A nanobody against a DUF6572 domain-containing protein from Cohnella

A tyrosine on one helix of the target, a DUF6572 domain-containing protein from Cohnella, offered its ring to a cluster of nanobody side chains. Every structure and outcome described here was computed, and none was measured in a laboratory.

Target sequence: MSISESNVVDFIGTDRNENKVYLSISDHLGWTEAEEYNHLLLLQEKLNTYIEFVKSGQIYEDYPDACDKKIEIVLYSKFEISPIVREFLTRAEGFLRELGITLNQITKSE

Starting nanobody: EVQLVESGGGLVQPGGSLRLSCAASGVTSNVLAVGWFRQAPGKGREFVATHGDLEDYERTNYADSVKGRFTISRDNAGNSVYLQMNSLRAEDTAVYYCLFVLYTLSPRINLIFYWGQGTQVTVSS

In silico complex, binder last:
């Protein structure tokens, strides 16, 4: 499951030590100039799907252990993000924080 | 409702310069990025330059083929973007399109792409 499947949550995990639930996006796509604008549209759709999963309460029905935990969305990118993607994530992070959701991005170069 | 007006294209000799302008009207959403793409006959649309807008910083990015020769700039007050093209070469011949990427965040994250109609740049001796 990955960013190409915009209507699914790729992975959900918990961190017992930090009282957190992680919603992960697996992003295997490149950020070349030819690709990055379409890639942004896929990322937008994926984020909206994750937001609905949380705001609808579906997360708590599917994973009762998520109740009363902090929710963090983690974008795992195979490739280093471009400047326009970084700016988009910064704006999305601000919006998500107002909804009580933390957003983080990690490049899987290691 | 958003309208983009491009200008500044034309015919120029190799080594010459042109300045492209793109003015946006009707912008009612935040601008994430502005930029220029180009399309030569028989080829796909190719990235040229972008100018992003972060809260604390401005960012620019250029295609390798134009670095050092082209400069993108932006006038936020008038929602305009410019492309200064110096040391023009035959391979720069193309229709140049400006792009405005707008966004809204509430109630959903929406990106909205507006493309200009294009302006012809021809570099010929």
């Amino acid at each position: 499951m990955s960013i190409s499947e915009s209507n699914v949550v790729d992975f959900i995990g918990t961190d017992r030590n930090e009282n957190k639930v992680y919603l992960s996006i697996s992003d295997h796509l490149g950020w070349t100039e030819a690709e990055e604008y379409n890639h942004l549209l896929l990322l937008q759709e994926k984020l909206n799907t994750y937001i609905e999963f949380v705001k609808s309460g579906q997360i708590y029905e599917d994973y009762p252990d998520a109740c009363d935990k902090k929710i963090e969305i983690v974008l795992y990118s195979k490739f280093e993000i471009s400047p326009i993607v970084r700016e988009f994530l910064t704006r999305a992070e601000g919006f998500l924080r107002e909804l009580g959701i933390t957003l983080n991005q990690i490049t899987k170069s290691e | 409702e958003v309208q983009l007006v491009e200008s500044g294209g034309g015919l120029v000799q190799p080594g010459g310069s042109l300045r492209l302008s793109c003015a946006a009207s009707g912008v009612t959403s935040n601008v994430l990025a502005v930029g220029w793409f180009r399309q030569a006959p028989g080829k796909g649309r190719e990235f040229v330059a972008t100018h992003g807008d972060l809260e604390d910083y401005e960012r620019t990015n250029y295609a390798d083929s134009v670095k050092g020769r082209f400069t993108i700039s932006r006038d936020n007050a008038g929602n305009s973007v410019y492309l200064q093209m110096n040391s023009l070469r035959a391979e720069d011949t193309a229709v140049y399109y400006c792009l405005f990427v707008l966004y809204t965040l509430s109630p959903r994250i929406n990106l909205i792409f507006y493309w200009g109609q294009g302006t012809q740049v021809t570099v010929s001796s």

Numbering runs sequentially along each chain, not by an antibody scheme. The tyrosine, target Y37, lay against binder F37 in the framework, T50 in CDR2, and L99, V101 and F113 in CDR3. Binder I109 and L111, also in CDR3, reached between that helix and a second target helix bearing I84, E87, F88, R91 and F95. Binder L32, A33, Y103 and L105 lay along this second helix. Each variant was made from the best design so far, called the parent, and compared with it.

Upon the edit L99P, the complex was predicted to form less readily. Binder L99 had rested against target Y37, and the proline variant could not be placed with confidence. Proline has less reach than leucine and no backbone NH, so it may have both loosened that contact and disturbed the base of CDR3.

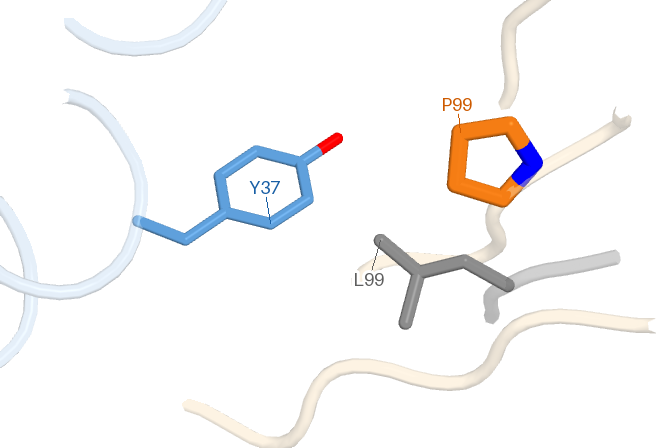
L99P beside target Y37, with the old side chain in gray, the new one in orange and the target in blue. Throughout, dashed lines are the polar contacts of just the one model drawn; the description keeps to bonds found in a majority of the models.

The combination of T50M, E55Y and R108L seemed to hurt predicted binding. In the parent, T50 touched target Y37 and R108 lay against target N48, while binder E55 had no regular partner. The variant's position was uncertain, leaving no contacts to show which edit was responsible.

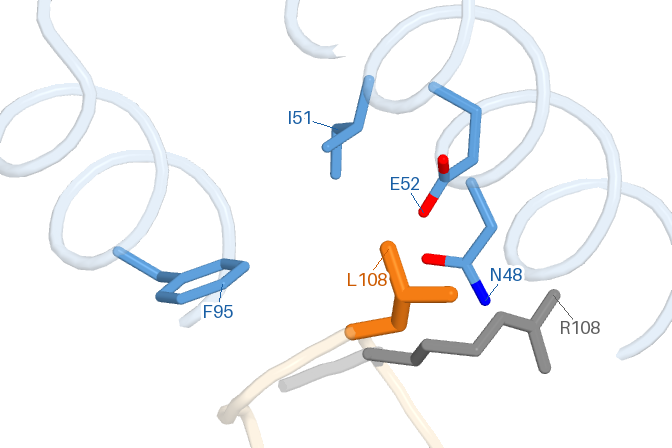
R108L among target N48, I51, E52 and F95.

Once G52V and V101I were made, the modelled interaction was strengthened, and this variant became the parent. In CDR2, G52 had made no lasting contact, whereas valine reached target I84 and E87. A close approach of like charges, binder D53 and target E87, also disappeared. I101 kept the contact with target Y37. Added packing and eased repulsion plausibly explain the gain, although neither edit was tested alone.

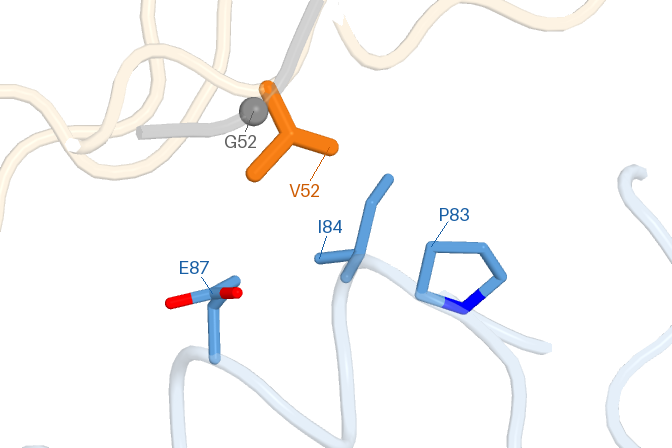
G52V beside target P83, I84 and E87.

With I101L and Y103R, the complex was predicted to form far less readily. Binder I101 had touched target Y37, and binder Y103 had both leaned on target R91 and hydrogen-bonded to it. No reliable arrangement emerged for the variant. An arginine facing another arginine may have been repelled, though the altered branching at position 101 could also have mattered.

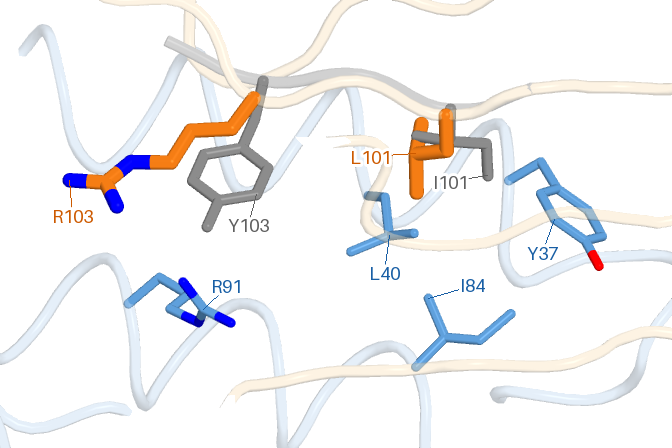
Y103R and I101L laid onto the parent's pose, with target Y37, L40, I84 and R91.

Together, Y103I, R108K and L111H appeared to hurt predicted binding severely. Besides the contacts of Y103, the edits put at risk a salt bridge that R108 now made with target E45, and the fit of L111 against target L40, Q44 and F88. The new contacts could not be established, but a polar histidine probably suited the leucine's largely hydrophobic surroundings poorly.

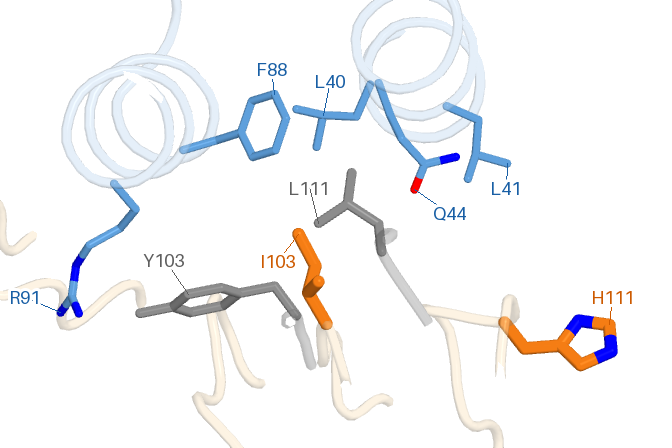
L111H and Y103I overlaid on the parent's pose, with target L40, L41, Q44, F88 and R91.

After L32I and I109L, the computed interaction was greatly undermined. In CDR1, L32 had touched target I84, E87 and F88. I109 had nestled among target Q44, L47, I51, F88 and F95, with a backbone hydrogen bond to N48. The variant found no dependable placement. Since both edits conserved size and hydrophobicity, side-chain shape apparently mattered at one or both positions.

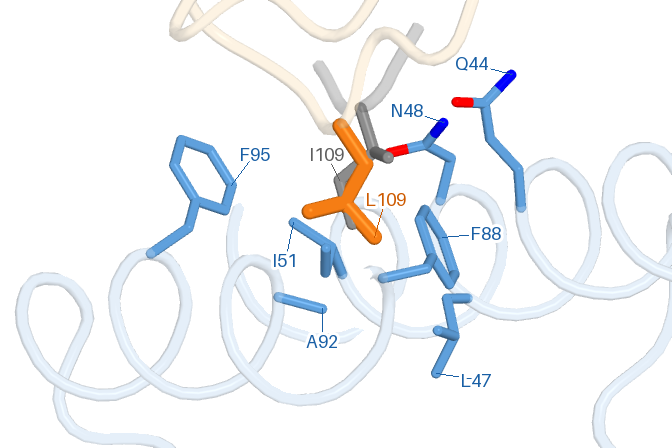
I109L among target L47, N48, I51, F88 and F95.

Upon the edits I109H, N110M and L111I, the complex was expected to form much less readily. Binder N110 had only grazed target Q44, but its neighbours both met target F88 and made backbone hydrogen bonds to the first helix. The variant's binding geometry was unresolved. A polar ring at 109 and branching nearer the backbone at 111 may have unseated this stretch of CDR3.

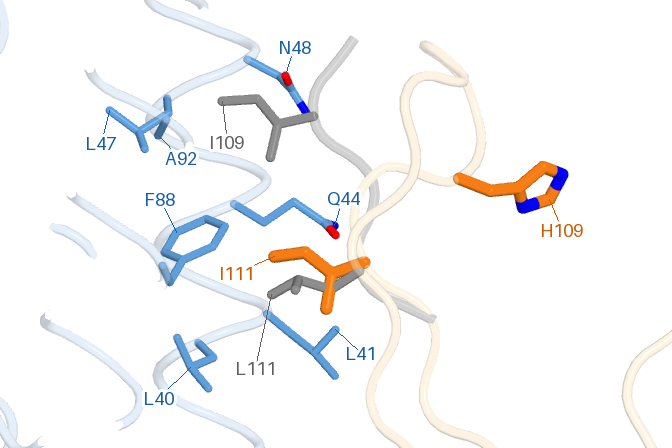
L111I and I109H laid onto the parent's pose, with target L40, Q44, L47, N48 and F88.

The set V52K, L54A and R108Y seemed to harm predicted binding. K52 gave up valine's contact with target I84, gaining a salt bridge to E87 and a hydrogen bond to the backbone of P83. Binder L54 had rested on target E87, while alanine merely brushed R91. Y108 lost the salt bridge to target E45, but lay against N48, I51 and E52 and hydrogen-bonded to the last. The new contacts apparently did not repay those surrendered.

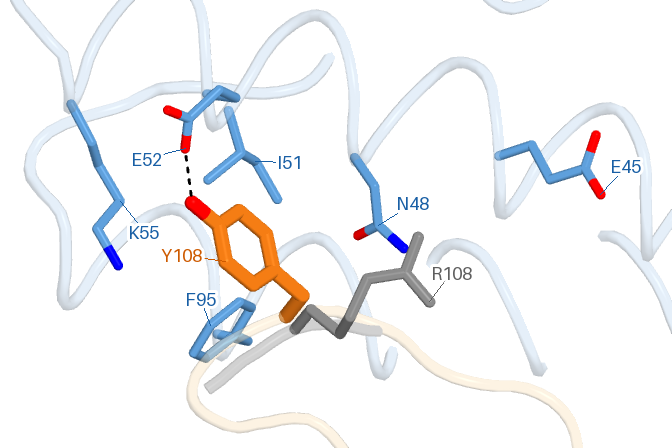
R108Y among target E45, N48, I51, E52 and K55.

Once Y103K and L105F were made, the modelled interaction was badly undermined. Both original residues had lain against target R91, and L105 also met target F95. With no trustworthy structure for the variant, repulsion between lysine and R91 and crowding by the larger phenylalanine both remained possible causes.

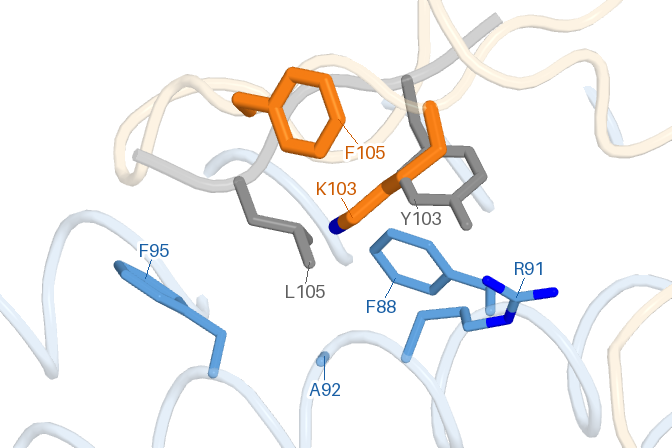
L105F and Y103K overlaid on the parent's pose, with target F88, R91, A92 and F95.

With L99F, S106Y and N110D, the complex was predicted to form less readily. Y106 settled against target F95, which serine had scarcely reached. However, F99 lost leucine's hold on target Y37, and D110 brought a negative charge near target E45. Binder L32 also parted from target I84, and binder L105 from target R91. Lost packing and repulsion probably outweighed the added aromatic contact.

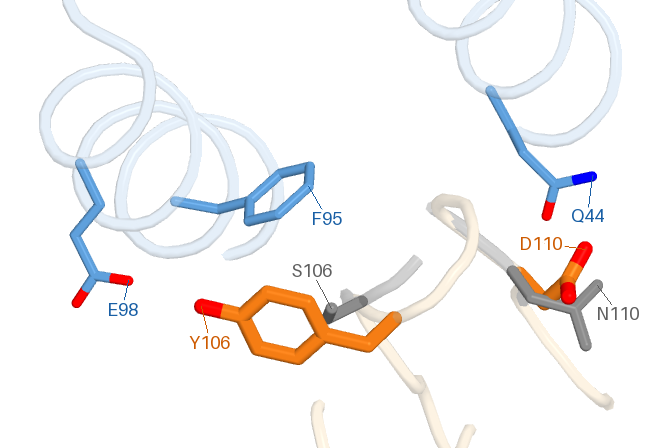
S106Y and N110D with target Q44, F95 and E98.

The pair P107R and I109Q appeared to damage predicted binding greatly. Binder P107 had only skimmed target K55 and F95, whereas I109 had filled the hydrophobic space between the helices. The variant could not be positioned reliably. Burying a glutamine amide there would be costly, and losing proline may also have loosened the loop.

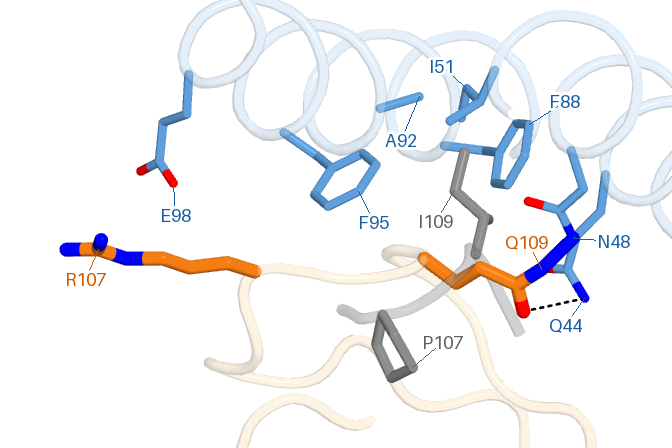
I109Q and P107R with target N48, I51, F88, F95 and E98.

After V52I, the computed interaction was preserved at about the parent's level, and valine was retained. Isoleucine kept the contacts with target I84 and E87 and extended to P83. The position evidently had room for another carbon but gained little from it.

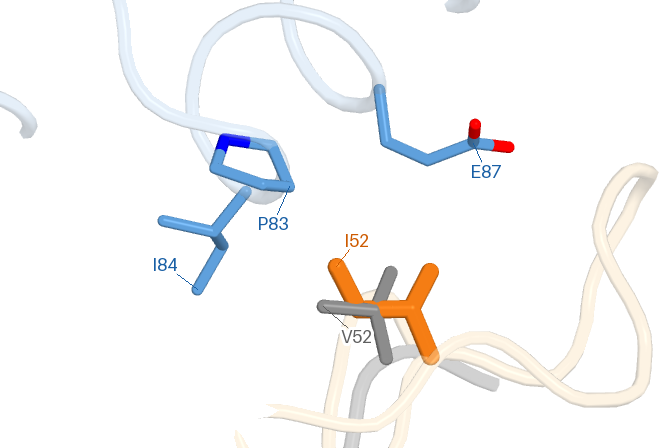
V52I beside target P83, I84 and E87.

Upon the edit S106E, the complex was expected to form about as readily as before, so the parent stood. Glutamate made fuller contact with target F95 than serine had, but its charge approached that of target E98. The two effects may have cancelled.

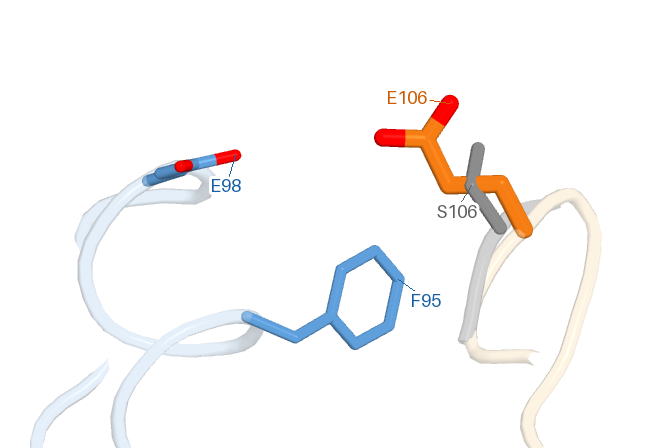
S106E beside target F95 and E98.

In combination, Y103H and I109V seemed to hurt predicted binding severely. The edits shrank the ring beside target R91 and shortened the side chain among target L47, I51, F88 and F95. No convincing placement was found. Valine may have left that pocket underfilled, though its effect could not be separated from that of histidine.

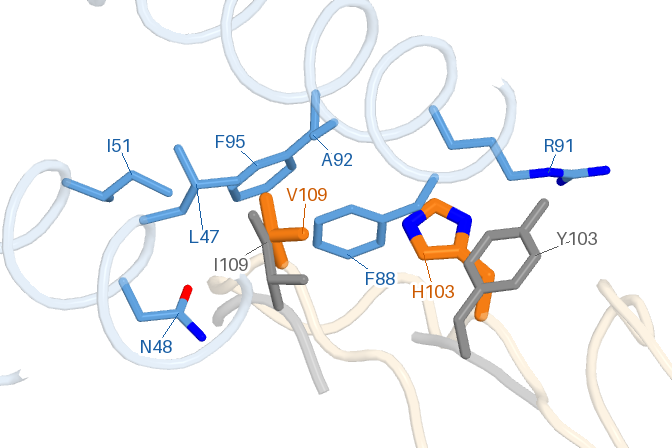
I109V and Y103H with target L47, I51, F88, R91 and F95.

Once L32F and I109T were made, the modelled interaction was sharply weakened. Both original side chains had touched target F88, and where their replacements sat was uncertain. Threonine keeps isoleucine's branching but is smaller and polar, a likely mismatch for the pocket, while phenylalanine may have crowded target I84 and E87.

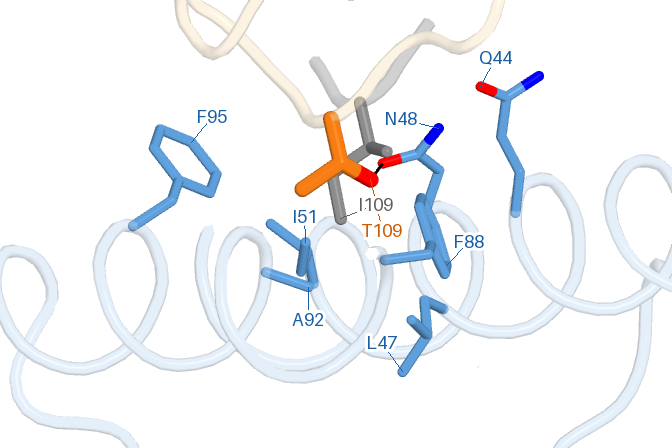
I109T among target L47, N48, I51, F88 and F95.

With L54G, the complex was predicted to form more readily, and the variant became the parent, carrying G52V and V101I with it. The CDR2 leucine had pressed against target E87, which glycine hardly touched. The contacts alone did not explain the gain. Glycine may have relaxed the loop or spared the carboxylate a nonpolar neighbour.

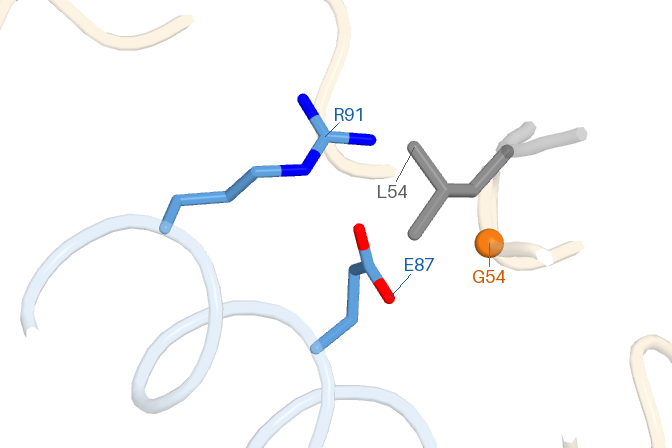
L54G beside target E87 and R91.

The pair I101A and L111K appeared to do great harm to predicted binding. Alanine removed most of the side chain that had met target Y37, and lysine brought a charge where leucine had lain against target L40 and F88. The variant had no well-defined position, and either loss of hydrophobic contact could have been the cause.

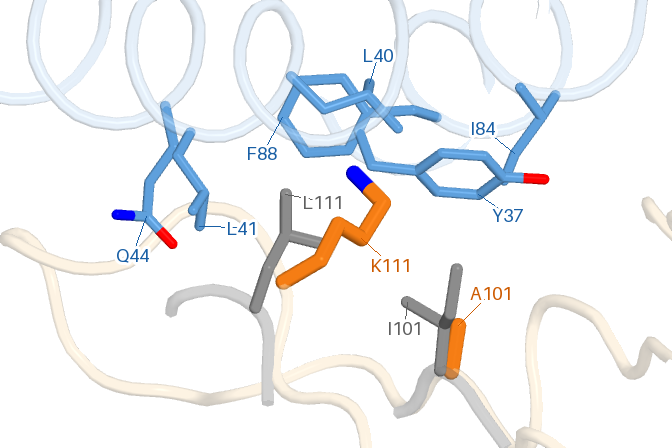
L111K and I101A laid onto the parent's pose, with target Y37, L40, L41, Q44, I84 and F88.

After I101H, the computed interaction was undermined. Histidine touched target I84 in place of Y37, and a new salt bridge between binder R59 and target E87 did not make up the difference. This single edit suggested that position 101 was better served by an aliphatic side chain against the tyrosine ring.

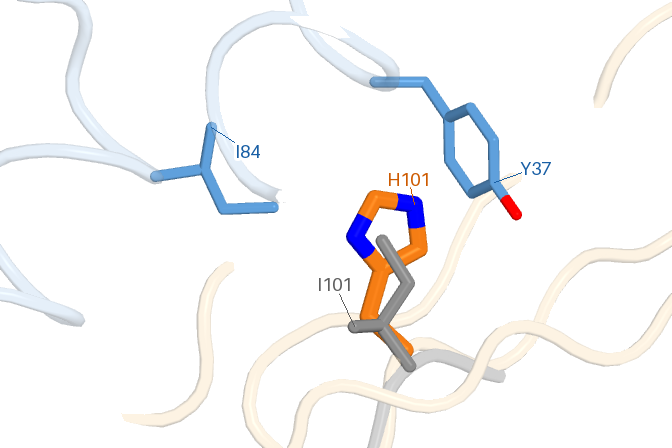
I101H with target Y37 and I84.

Upon the edits V31I, Y103L and N110T, the complex was predicted to form far more readily, and all were kept. In CDR1, V31 had lacked a stable contact, whereas I31 made a backbone hydrogen bond to target R91. L103 lost tyrosine's hydrogen bond to R91 but stayed against it and also reached target F88. T110, like asparagine, only grazed target Q44. Binder I109 and L111 stopped packing against Q44, and L111 gained target L41. Leucine may have extended the hydrophobic patch while CDR1 took over the hydrogen bonding, but no edit could be credited alone.

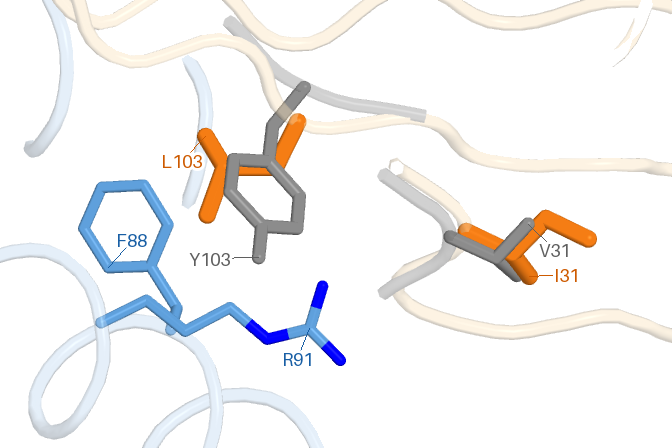
Y103L and V31I with target F88 and R91.

The best design overall carried V31I, G52V, L54G, V101I, Y103L and N110T. Its interface was modelled with confidence, and it was predicted to bind far better than the starting nanobody.

Final sequence: EVQLVESGGGLVQPGGSLRLSCAASGVTSNILAVGWFRQAPGKGREFVATHVDGEDYERTNYADSVKGRFTISRDNAGNSVYLQMNSLRAEDTAVYYCLFILLTLSPRITLIFYWGQGTQVTVSS

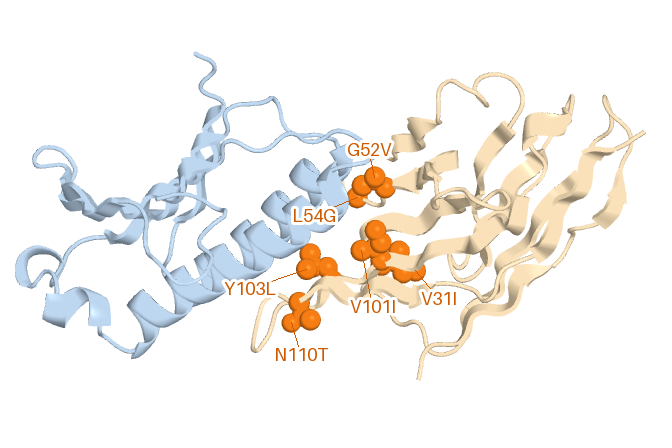
The whole final complex, with the target in pale blue, the binder in pale orange and the side chains that differ from the start as orange spheres.

The predictions favored a binder that laid closely fitting aliphatic side chains around target F88: isoleucine at 109 and leucines at 32, 103 and 111, with L105 covering target R91 and F95. Target Y37 was best met by binder I101, F37 and F113. Polar contacts framed this core, with backbone hydrogen bonds from binder 31, 109 and 111 to target R91, N48 and Q44, respectively, and a salt bridge from binder R108 to target E45. In CDR2, the preference was for valine or isoleucine at 52 and glycine at 54.

The predictions argued against proline at binder position 99 and histidine at 101. From combined edits, and so less certainly, they also argued against positive charge at 103, negative charge at 110, and any replacement of L32, I109 or L111, even by an isomer. On this target, the shape of the hydrophobic fit appeared to matter more than extra polar contacts at its edge.